Substitutions in a minibinder against a pyridoxamine 5'-phosphate oxidase family protein

The target was a pyridoxamine 5'-phosphate oxidase family protein from Desulfovibrionaceae.

Target sequence: MLDTILAFLASRDLGVLATADAAAPHCSLMAYVMTPDGHICMATLPDTRKWRNVLGNPEVSLLVDNRELLPALGRESLTAVTVTGRHTPFPDPAEDDAAKRLLAERHGHLGGILTRPEARIIRIRPTAYQLVEGPVRSRVMAAAPSGDRPA

Starting binder sequence: MIYPKSKLRKVIDKIEERVNKNPSISEEQKKAFEKVAKALFKALDNVKKGLTRDSFEAILRFLMVKEGISLKNQQIIVKIALEVLDAQ

A model of the two together, with the target as the first chain:
Amino acid sequence: MLDTILAFLASRDLGVLATADAAAPHCSLMAYVMTPDGHICMATLPDTRKWRNVLGNPEVSLLVDNRELLPALGRESLTAVTVTGRHTPFPDPAEDDAAKRLLAERHGHLGGILTRPEARIIRIRPTAYQLVEGPVRSRVMAAAPSGDRPA
Amino acid sequence: MIYPKSKLRKVIDKIEERVNKNPSISEEQKKAFEKVAKALFKALDNVKKGLTRDSFEAILRFLMVKEGISLKNQQIIVKIALEVLDAQ
């Protein structure tokens, strides 16, 4: 159910971003926000491995889960979504600023990074989702064919 | 800061009271939130001392997604919940 996946992603705020160059993968813990069009935005600095990786290889993956809630919820409540997608920069710099505002609202501690002129936005256009629920349930869904109509 | 379990039980009751009084929330959504409240009480049974503000909010949000609370109502209910917590 795509609506469940999108609602889960909207209810969370941290994920593991996987990027890669030609030789090796790289994982980063990233604060994120969903934009109204269904894309996922996060901020970085240009001297980072993740930024260099997405410039050379736009294929990315983002893992979002509720593992820190399981002591209260029980292990059967494990929920994880892997987002497969591509780094797709905004064509208009004003949209970078809107994404930065959303990030600052959601993540107050990012204000210092987000005001730096060198701050960069990683914008992910999802192409597929994999949903894992509990220890054994897994489902894969394609993202919407058009970025104009997020689910 | 950890809110004790006994305080959180009272908080859940107050949230449910305010949700049930809110005219913007449909009866279907109020019934769905009744299930959320039951699941919150059950989650507290698994907790040793209590929860932080952030952990309570995260659990509430997850359970609202699971029980099909609309995005609009999730925003309303989170605001209610944080107001109730902050009044403690």

All structures and binding outcomes described here were computational predictions, not measurements.

1. Flag on F62M: possible affinity loss, as predicted against the starting design. In binder helix 3, F62 had packed against target F8, L73 and S77. Methionine kept target F8 but exchanged the other two for L69. A flexible chain probably filled this largely hydrophobic patch less well than a broad aromatic ring. The starting design remained the incumbent, the best design so far.

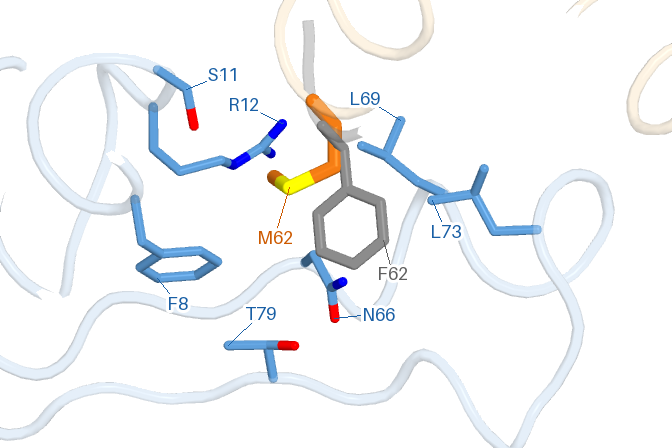
F62M, with the old side chain in gray, the new one in orange and target residues, including F8, L69 and L73, in blue. Each close-up shows one of several predicted models, with close polar atoms joined by dashes; the discussion ignores those that don't recur across predictions.

2. The L71I substitution was predicted to be roughly neutral for affinity. Neither side chain at this site in binder helix 4 made steady contact with the target, and the two hydrophobic isomers seemed interchangeable. The substitution was not carried forward.

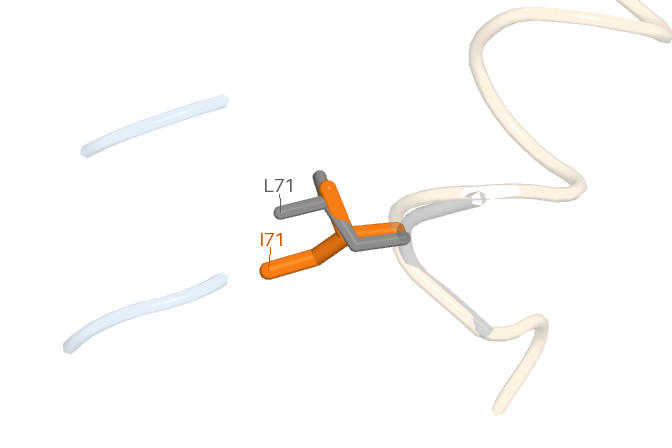
L71I, with no target residue near enough to be drawn.

3. Modeling suggested that, upon A43L and R61Y, the binder lost much of its affinity. A43, in binder helix 2, had rested against target A72, while R61, in helix 3, had sat near the like-charged target R106. The mutant could not be placed reliably on the target. Either bulky replacement might have disturbed the fit, but their effects were inseparable, and both were dropped.

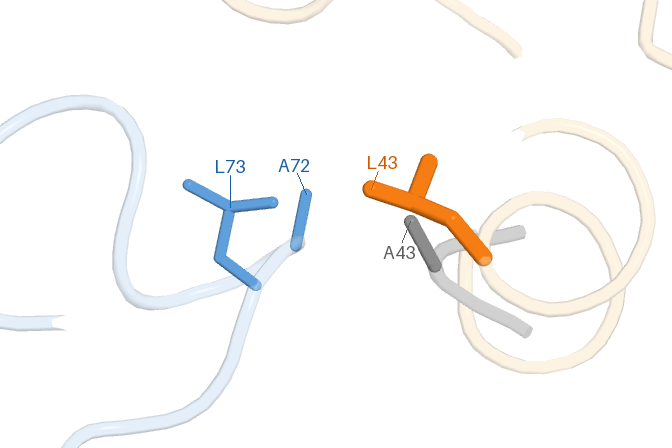
A43L beside target A72 and L73.

4. Were K14E adopted, the target was expected to be held about equally tightly. This charge reversal lay in binder helix 1, where neither lysine nor glutamate steadily engaged the target, which probably explained the indifference. The incumbent was kept.

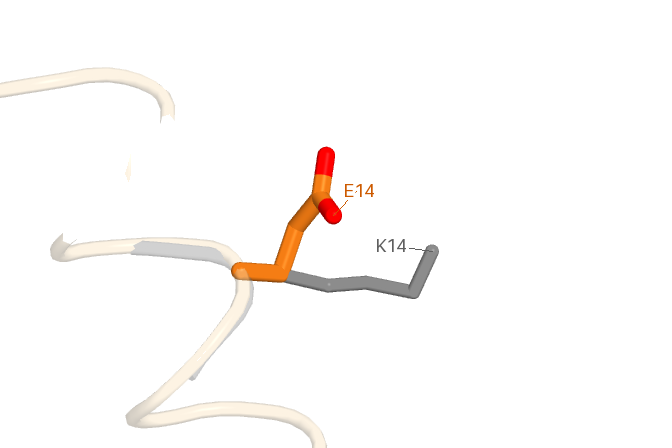
K14E, with no target residue within drawing range.

5. Given F62V, the model expected diminished binding. Valine reached only target L69, giving up the ring's contacts with F8, L73 and S77. Together with the methionine result, this suggested that hydrophobicity alone was insufficient at binder position 62 and that size and shape mattered. F62 stayed.

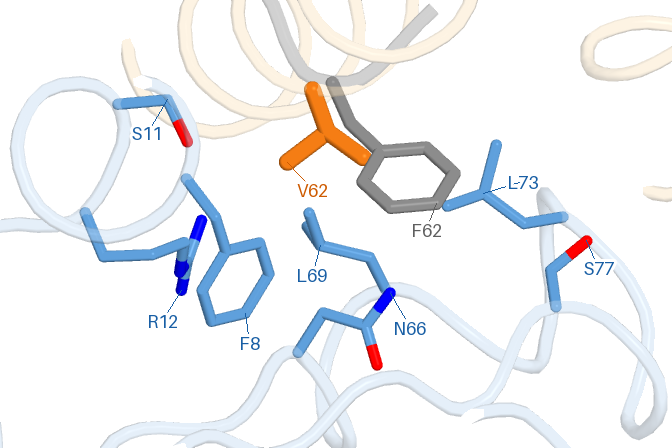
F62V among target F8, L69, L73 and S77.

6. F62M and L82K in the binder, when compared with the incumbent, produced much looser predicted binding. M62 met target F8, N66, L69 and L73 but not S77. Position 82, in binder helix 4, had no steady target contact before or after. Since F62M alone had cost less, L82K appeared to add harm, perhaps by putting a charge where leucine had supported the binder's fold. Neither was retained.

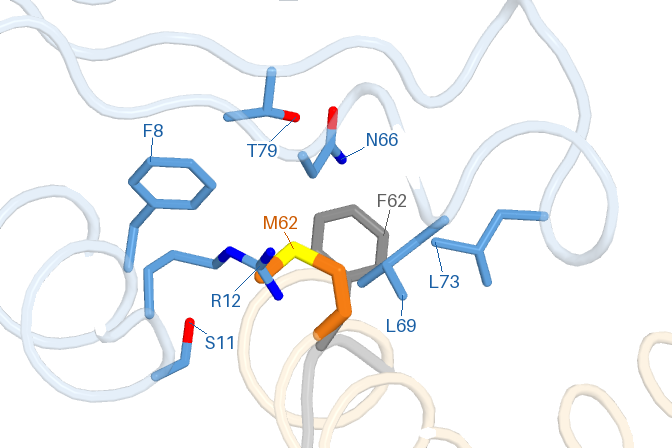
F62M with target F8, N66, L69 and L73.

7. Flag on N46W with I59Y: possible large affinity loss, according to the model. N46, in binder helix 2, had packed against target A72 and hydrogen-bonded to its backbone, and I59, in helix 3, had leaned on target L69. No dependable bound arrangement emerged for the mutant, so crowding by the two aromatic rings remained a conjecture. The incumbent stood.

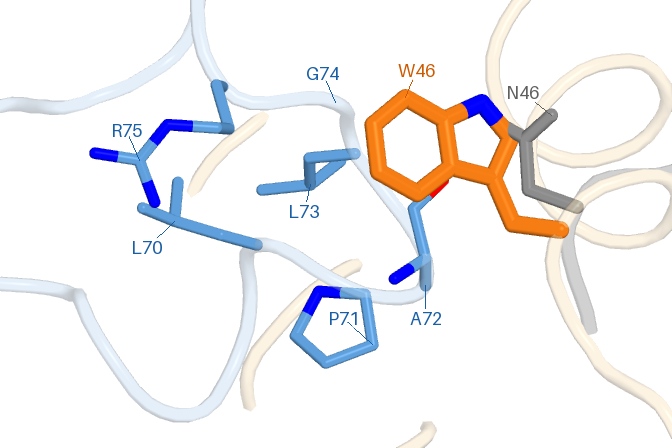
N46W, laid onto the earlier design's pose, near target P71, A72, L73 and G74.

8. The A58L and R61A substitutions, both in binder helix 3, reduced predicted affinity. L58 lay against target L69, as alanine had. A61 was free of the like-charge pairing with target R106 but only grazed S11, and binder F62 picked up target N66. Any relief from repulsion was apparently outweighed by the added bulk at 58, the shortened side chain at 61, or both. The pair was discarded.

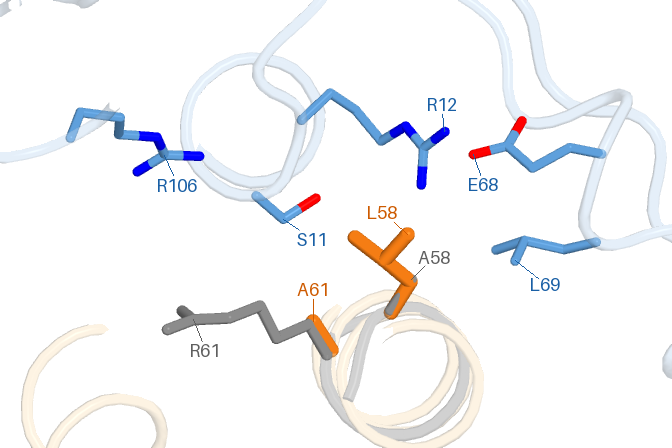
A58L and R61A with target S11, L69 and R106.

9. Modeling suggested that, upon N46L and R61T, the binder lost affinity. L46 contacted target A72 and L73 but had no amide to hydrogen-bond to the A72 backbone, and T61 settled against target S11. Nearby packing shifted: binder I59 gained target A72, binder F62 traded target S77 for N66 and L69, and binder A58 lost target L69. The new packing may not have repaid the missing hydrogen bond or arginine. The incumbent was unchanged.

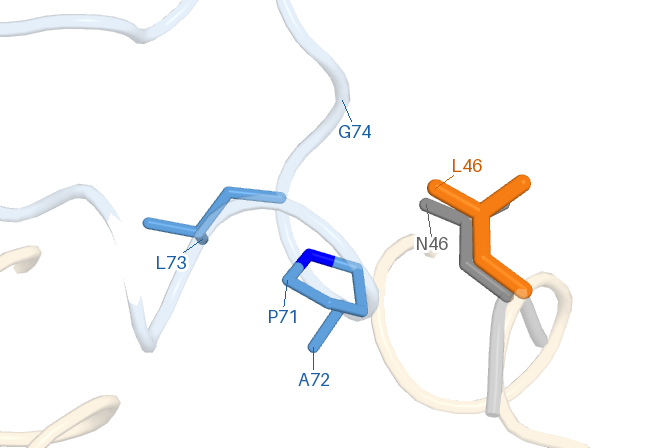
N46L next to target P71, A72, L73 and G74.

10. Were N46Y and V65M adopted, the target was expected to be held far more weakly. In the incumbent, N46 bonded to the backbone of target A72, and V65, in helix 3, touched target A7. Both substitutions put larger side chains opposite target alanines, where room was plausibly scarce, but the mutant's placement was too uncertain to confirm this. Neither went forward.

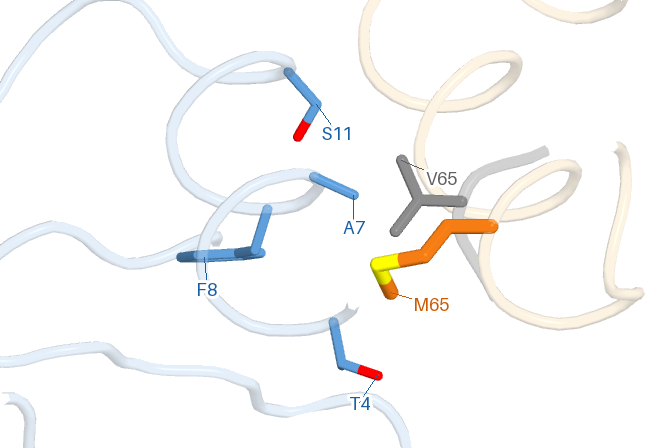
V65M facing target T4, A7, F8 and S11.

11. Given D13K and F62M, the model expected weaker binding. Binder position 13, in helix 1, made no lasting target contact with either charge. M62 again lay against target F8 and L69, without L73 or S77. The result resembled F62M alone, so removal of the ring seemed sufficient to explain it. The mutant was set aside.

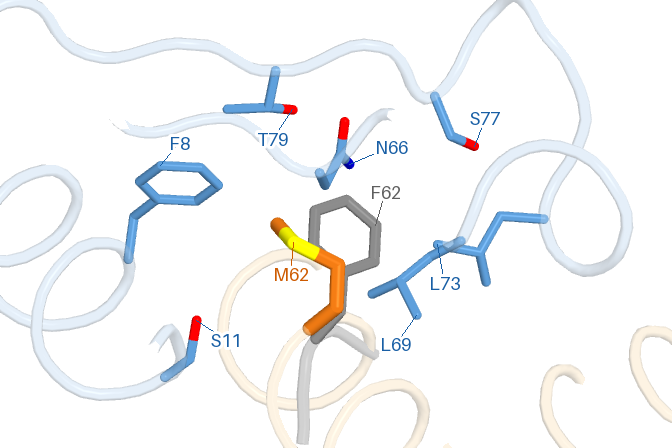
F62M near target F8, L69, L73 and S77.

12. T52E and F62M in the binder, when compared with the incumbent, produced looser predicted binding. Position 52, in a binder loop, had no steady partner on the target as threonine or glutamate. M62 touched target F8, R12, L69 and L73 and lost S77. Even when it reached L73, methionine seemed a poor stand-in for the ring, and the incumbent stayed.

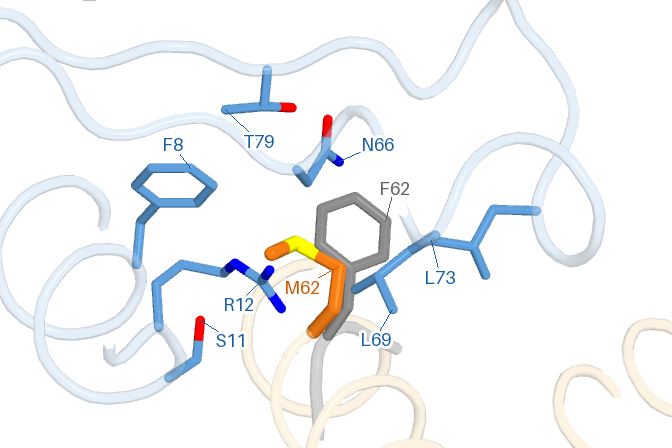
F62M alongside target F8, R12, L69 and L73.

13. Flag on V65Q with K66S: possible affinity loss in the prediction. Both sat in binder helix 3. Q65 kept the packing with target A7 and added a hydrogen bond to the backbone of target T4, while S66 gave up lysine's glancing contact with target S77. The new bond did not secure a gain, though whether the longer glutamine or the missing lysine carried the cost was unresolved. Both were dropped.

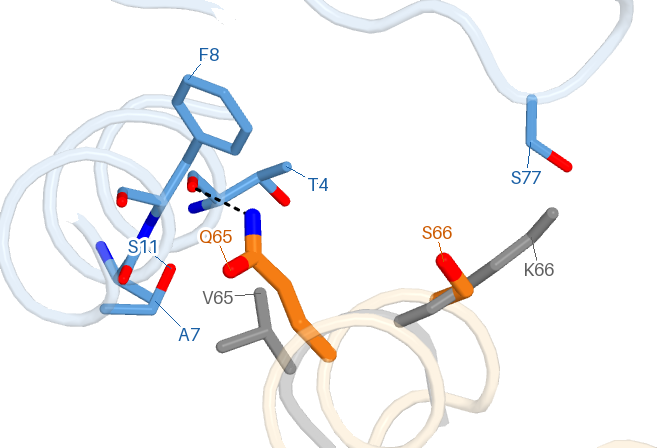
V65Q and K66S with target T4, A7 and S77.

14. The V65A substitution enhanced predicted affinity for the target. Alanine still packed against target A7. Elsewhere in helix 3, binder R61 now packed against target R106, and binder F62 exchanged target S77 for L69. Trimming the branched valine may have let the helix seat more snugly, a reading consistent with the losses in the mutants carrying methionine or glutamine here. The V65A mutant became the incumbent.

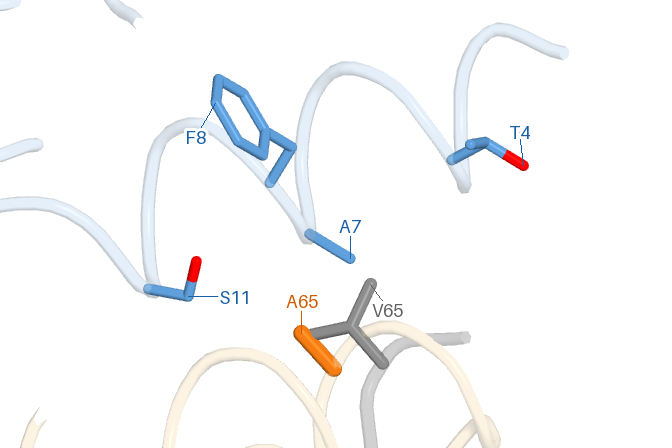
V65A opposite target T4, A7, F8 and S11.

15. Modeling suggested that, upon N46D and L71V, the binder lost a great deal of affinity. D46 only brushed target P71 and A72, and the backbone hydrogen bond was gone. V71 lost the faint contact that binder L71 made with target A10 in the incumbent. Aspartate matches asparagine in size, but its charged side chain cannot donate a hydrogen bond. That offered a plausible cause, although L71V could have contributed. Neither was kept.

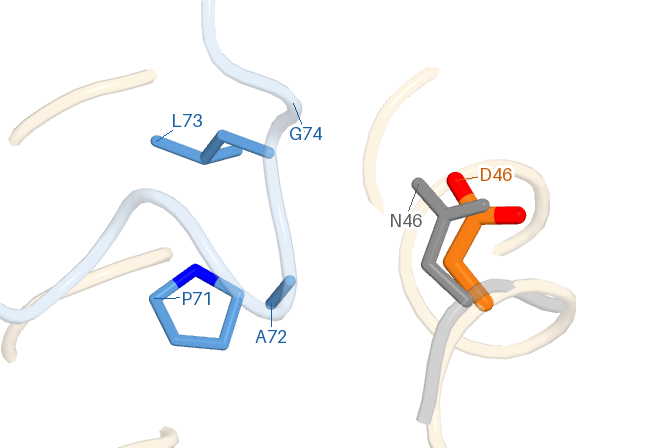
N46D beside target P71, A72, L73 and G74.

16. Were I59T and R61D adopted, the target was expected to be held much more weakly. The incumbent's I59 lightly touched target L69, A72 and L73, and the smaller, polar threonine grazed only the leucines. D61 lost arginine's packing against target R106 and just reached S11, while binder F62 gained target N66. Despite its opposite charge, aspartate formed no salt bridge with R106, perhaps because it was too short. The incumbent stood.

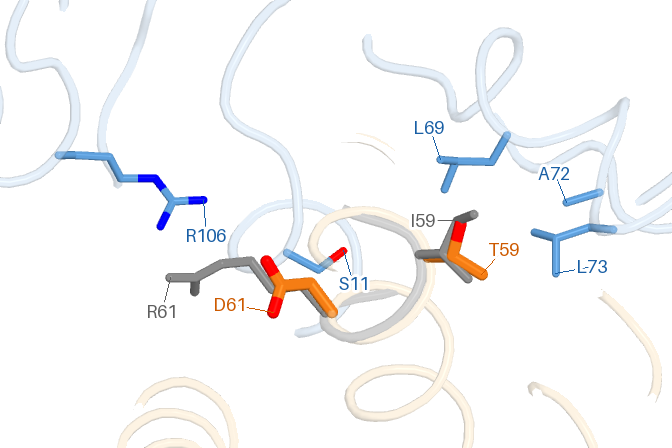
I59T and R61D with target S11, L69, L73 and R106.

17. Given D54R and S55I, the model expected improved binding. Neither position in binder helix 3 had steadily contacted the target before. R54 formed salt bridges with target D13 and E68, despite lying near the positive R12, and I55 packed against target E68 and L69. Binder R61 also gained target S11, while binder F62 lost target L69. The pair apparently extended the interface through complementary charge and hydrophobic packing, in unknown shares. Both joined V65A in the incumbent.

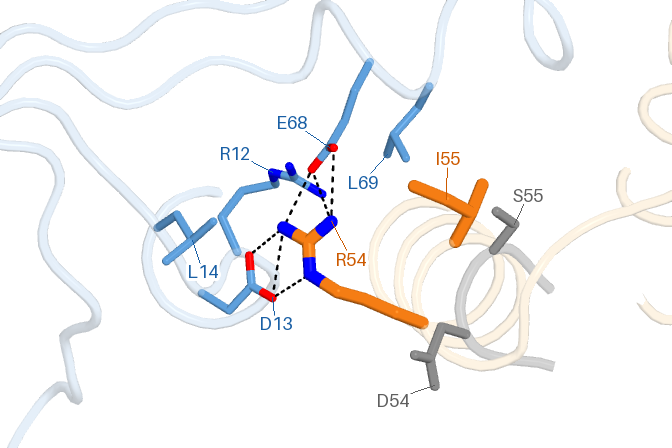
D54R and S55I with target R12, D13, E68 and L69.

18. E27K and A58G in the binder, when compared with the incumbent, produced tighter predicted binding. Position 27, in binder helix 2, had no steady target contact in either form. A58 had packed against target L69, whereas glycine only skimmed R12 and L69. These contacts did not explain the gain, and neither substitution was tested alone. Both were carried into the new incumbent.

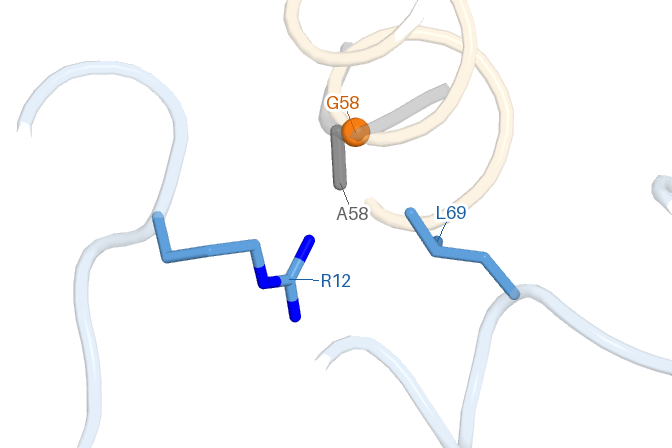
A58G near target R12 and L69.

19. Flag on I55V with R61Q: possible large affinity loss, as modeled. The shorter V55 kept target L69 but lost E68, and Q61 kept target S11 but lost R106. Further along helix 3, binder F62 exchanged target F8 for S77, and binder A65 parted from target A7. Shortening the two side chains seemed to unseat the helix beyond the substituted sites. The incumbent was retained.

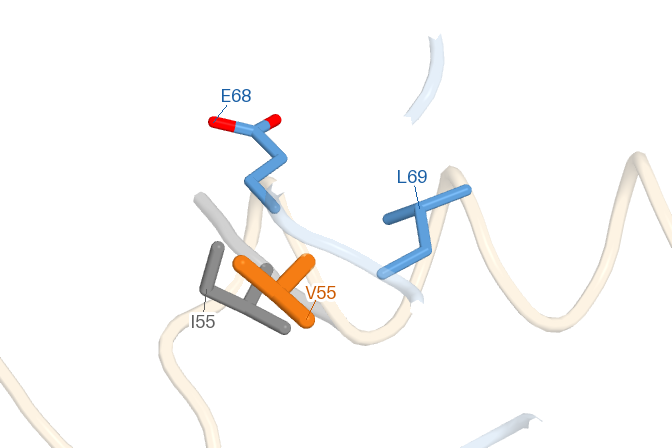
I55V against target E68 and L69.

The best design overall was mutant 18, which carried E27K, D54R, S55I, A58G and V65A. It was predicted to bind far better than the starting design, with a confidently modeled interface.

Final binder sequence: MIYPKSKLRKVIDKIEERVNKNPSISKEQKKAFEKVAKALFKALDNVKKGLTRRIFEGILRFLMAKEGISLKNQQIIVKIALEVLDAQ

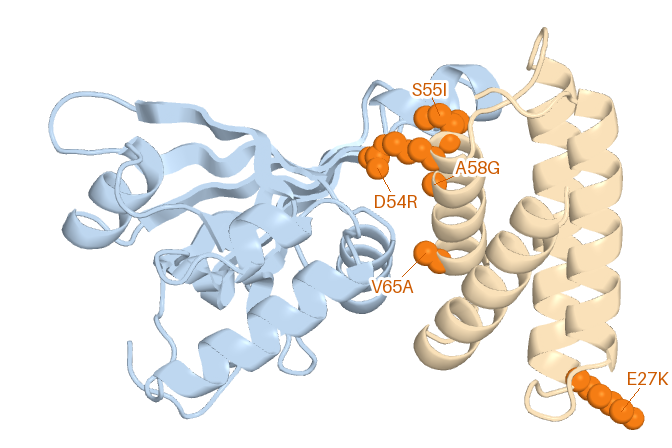
The whole final complex, with the target in pale blue, the binder in pale orange and side chains that differ from the start as orange spheres.

The predictions favored a binder that laid helix 3 across target A7, F8, L69 and L73. Binder position 62 did best as phenylalanine, against target F8 and L73, supported by aliphatic I59 and L63 on the target's leucines. Alanine was preferred at binder position 65, opposite target A7. Arginine at 54 and isoleucine at 55 were favored as a pair, the first bridging to target D13 and E68 and the second packing against E68 and L69. Binder G58 and K27 were also favored together, for unclear reasons. At target A72, the best design kept binder A43 and V47 for packing and N46 for its hydrogen bond to the target backbone.

The predictions disfavored methionine or valine at binder position 62, and apparently lysine at 82. Mutants with larger side chains at binder positions 43, 58, 59 or 65 all fared worse, as did every mutant replacing N46 or R61, although each carried a second substitution that could have shared the blame. With that caution, the predictions favored avoiding added bulk at those sites, preserving the amide at 46 and keeping the long arginine at 61, even beside the like charge of target R106.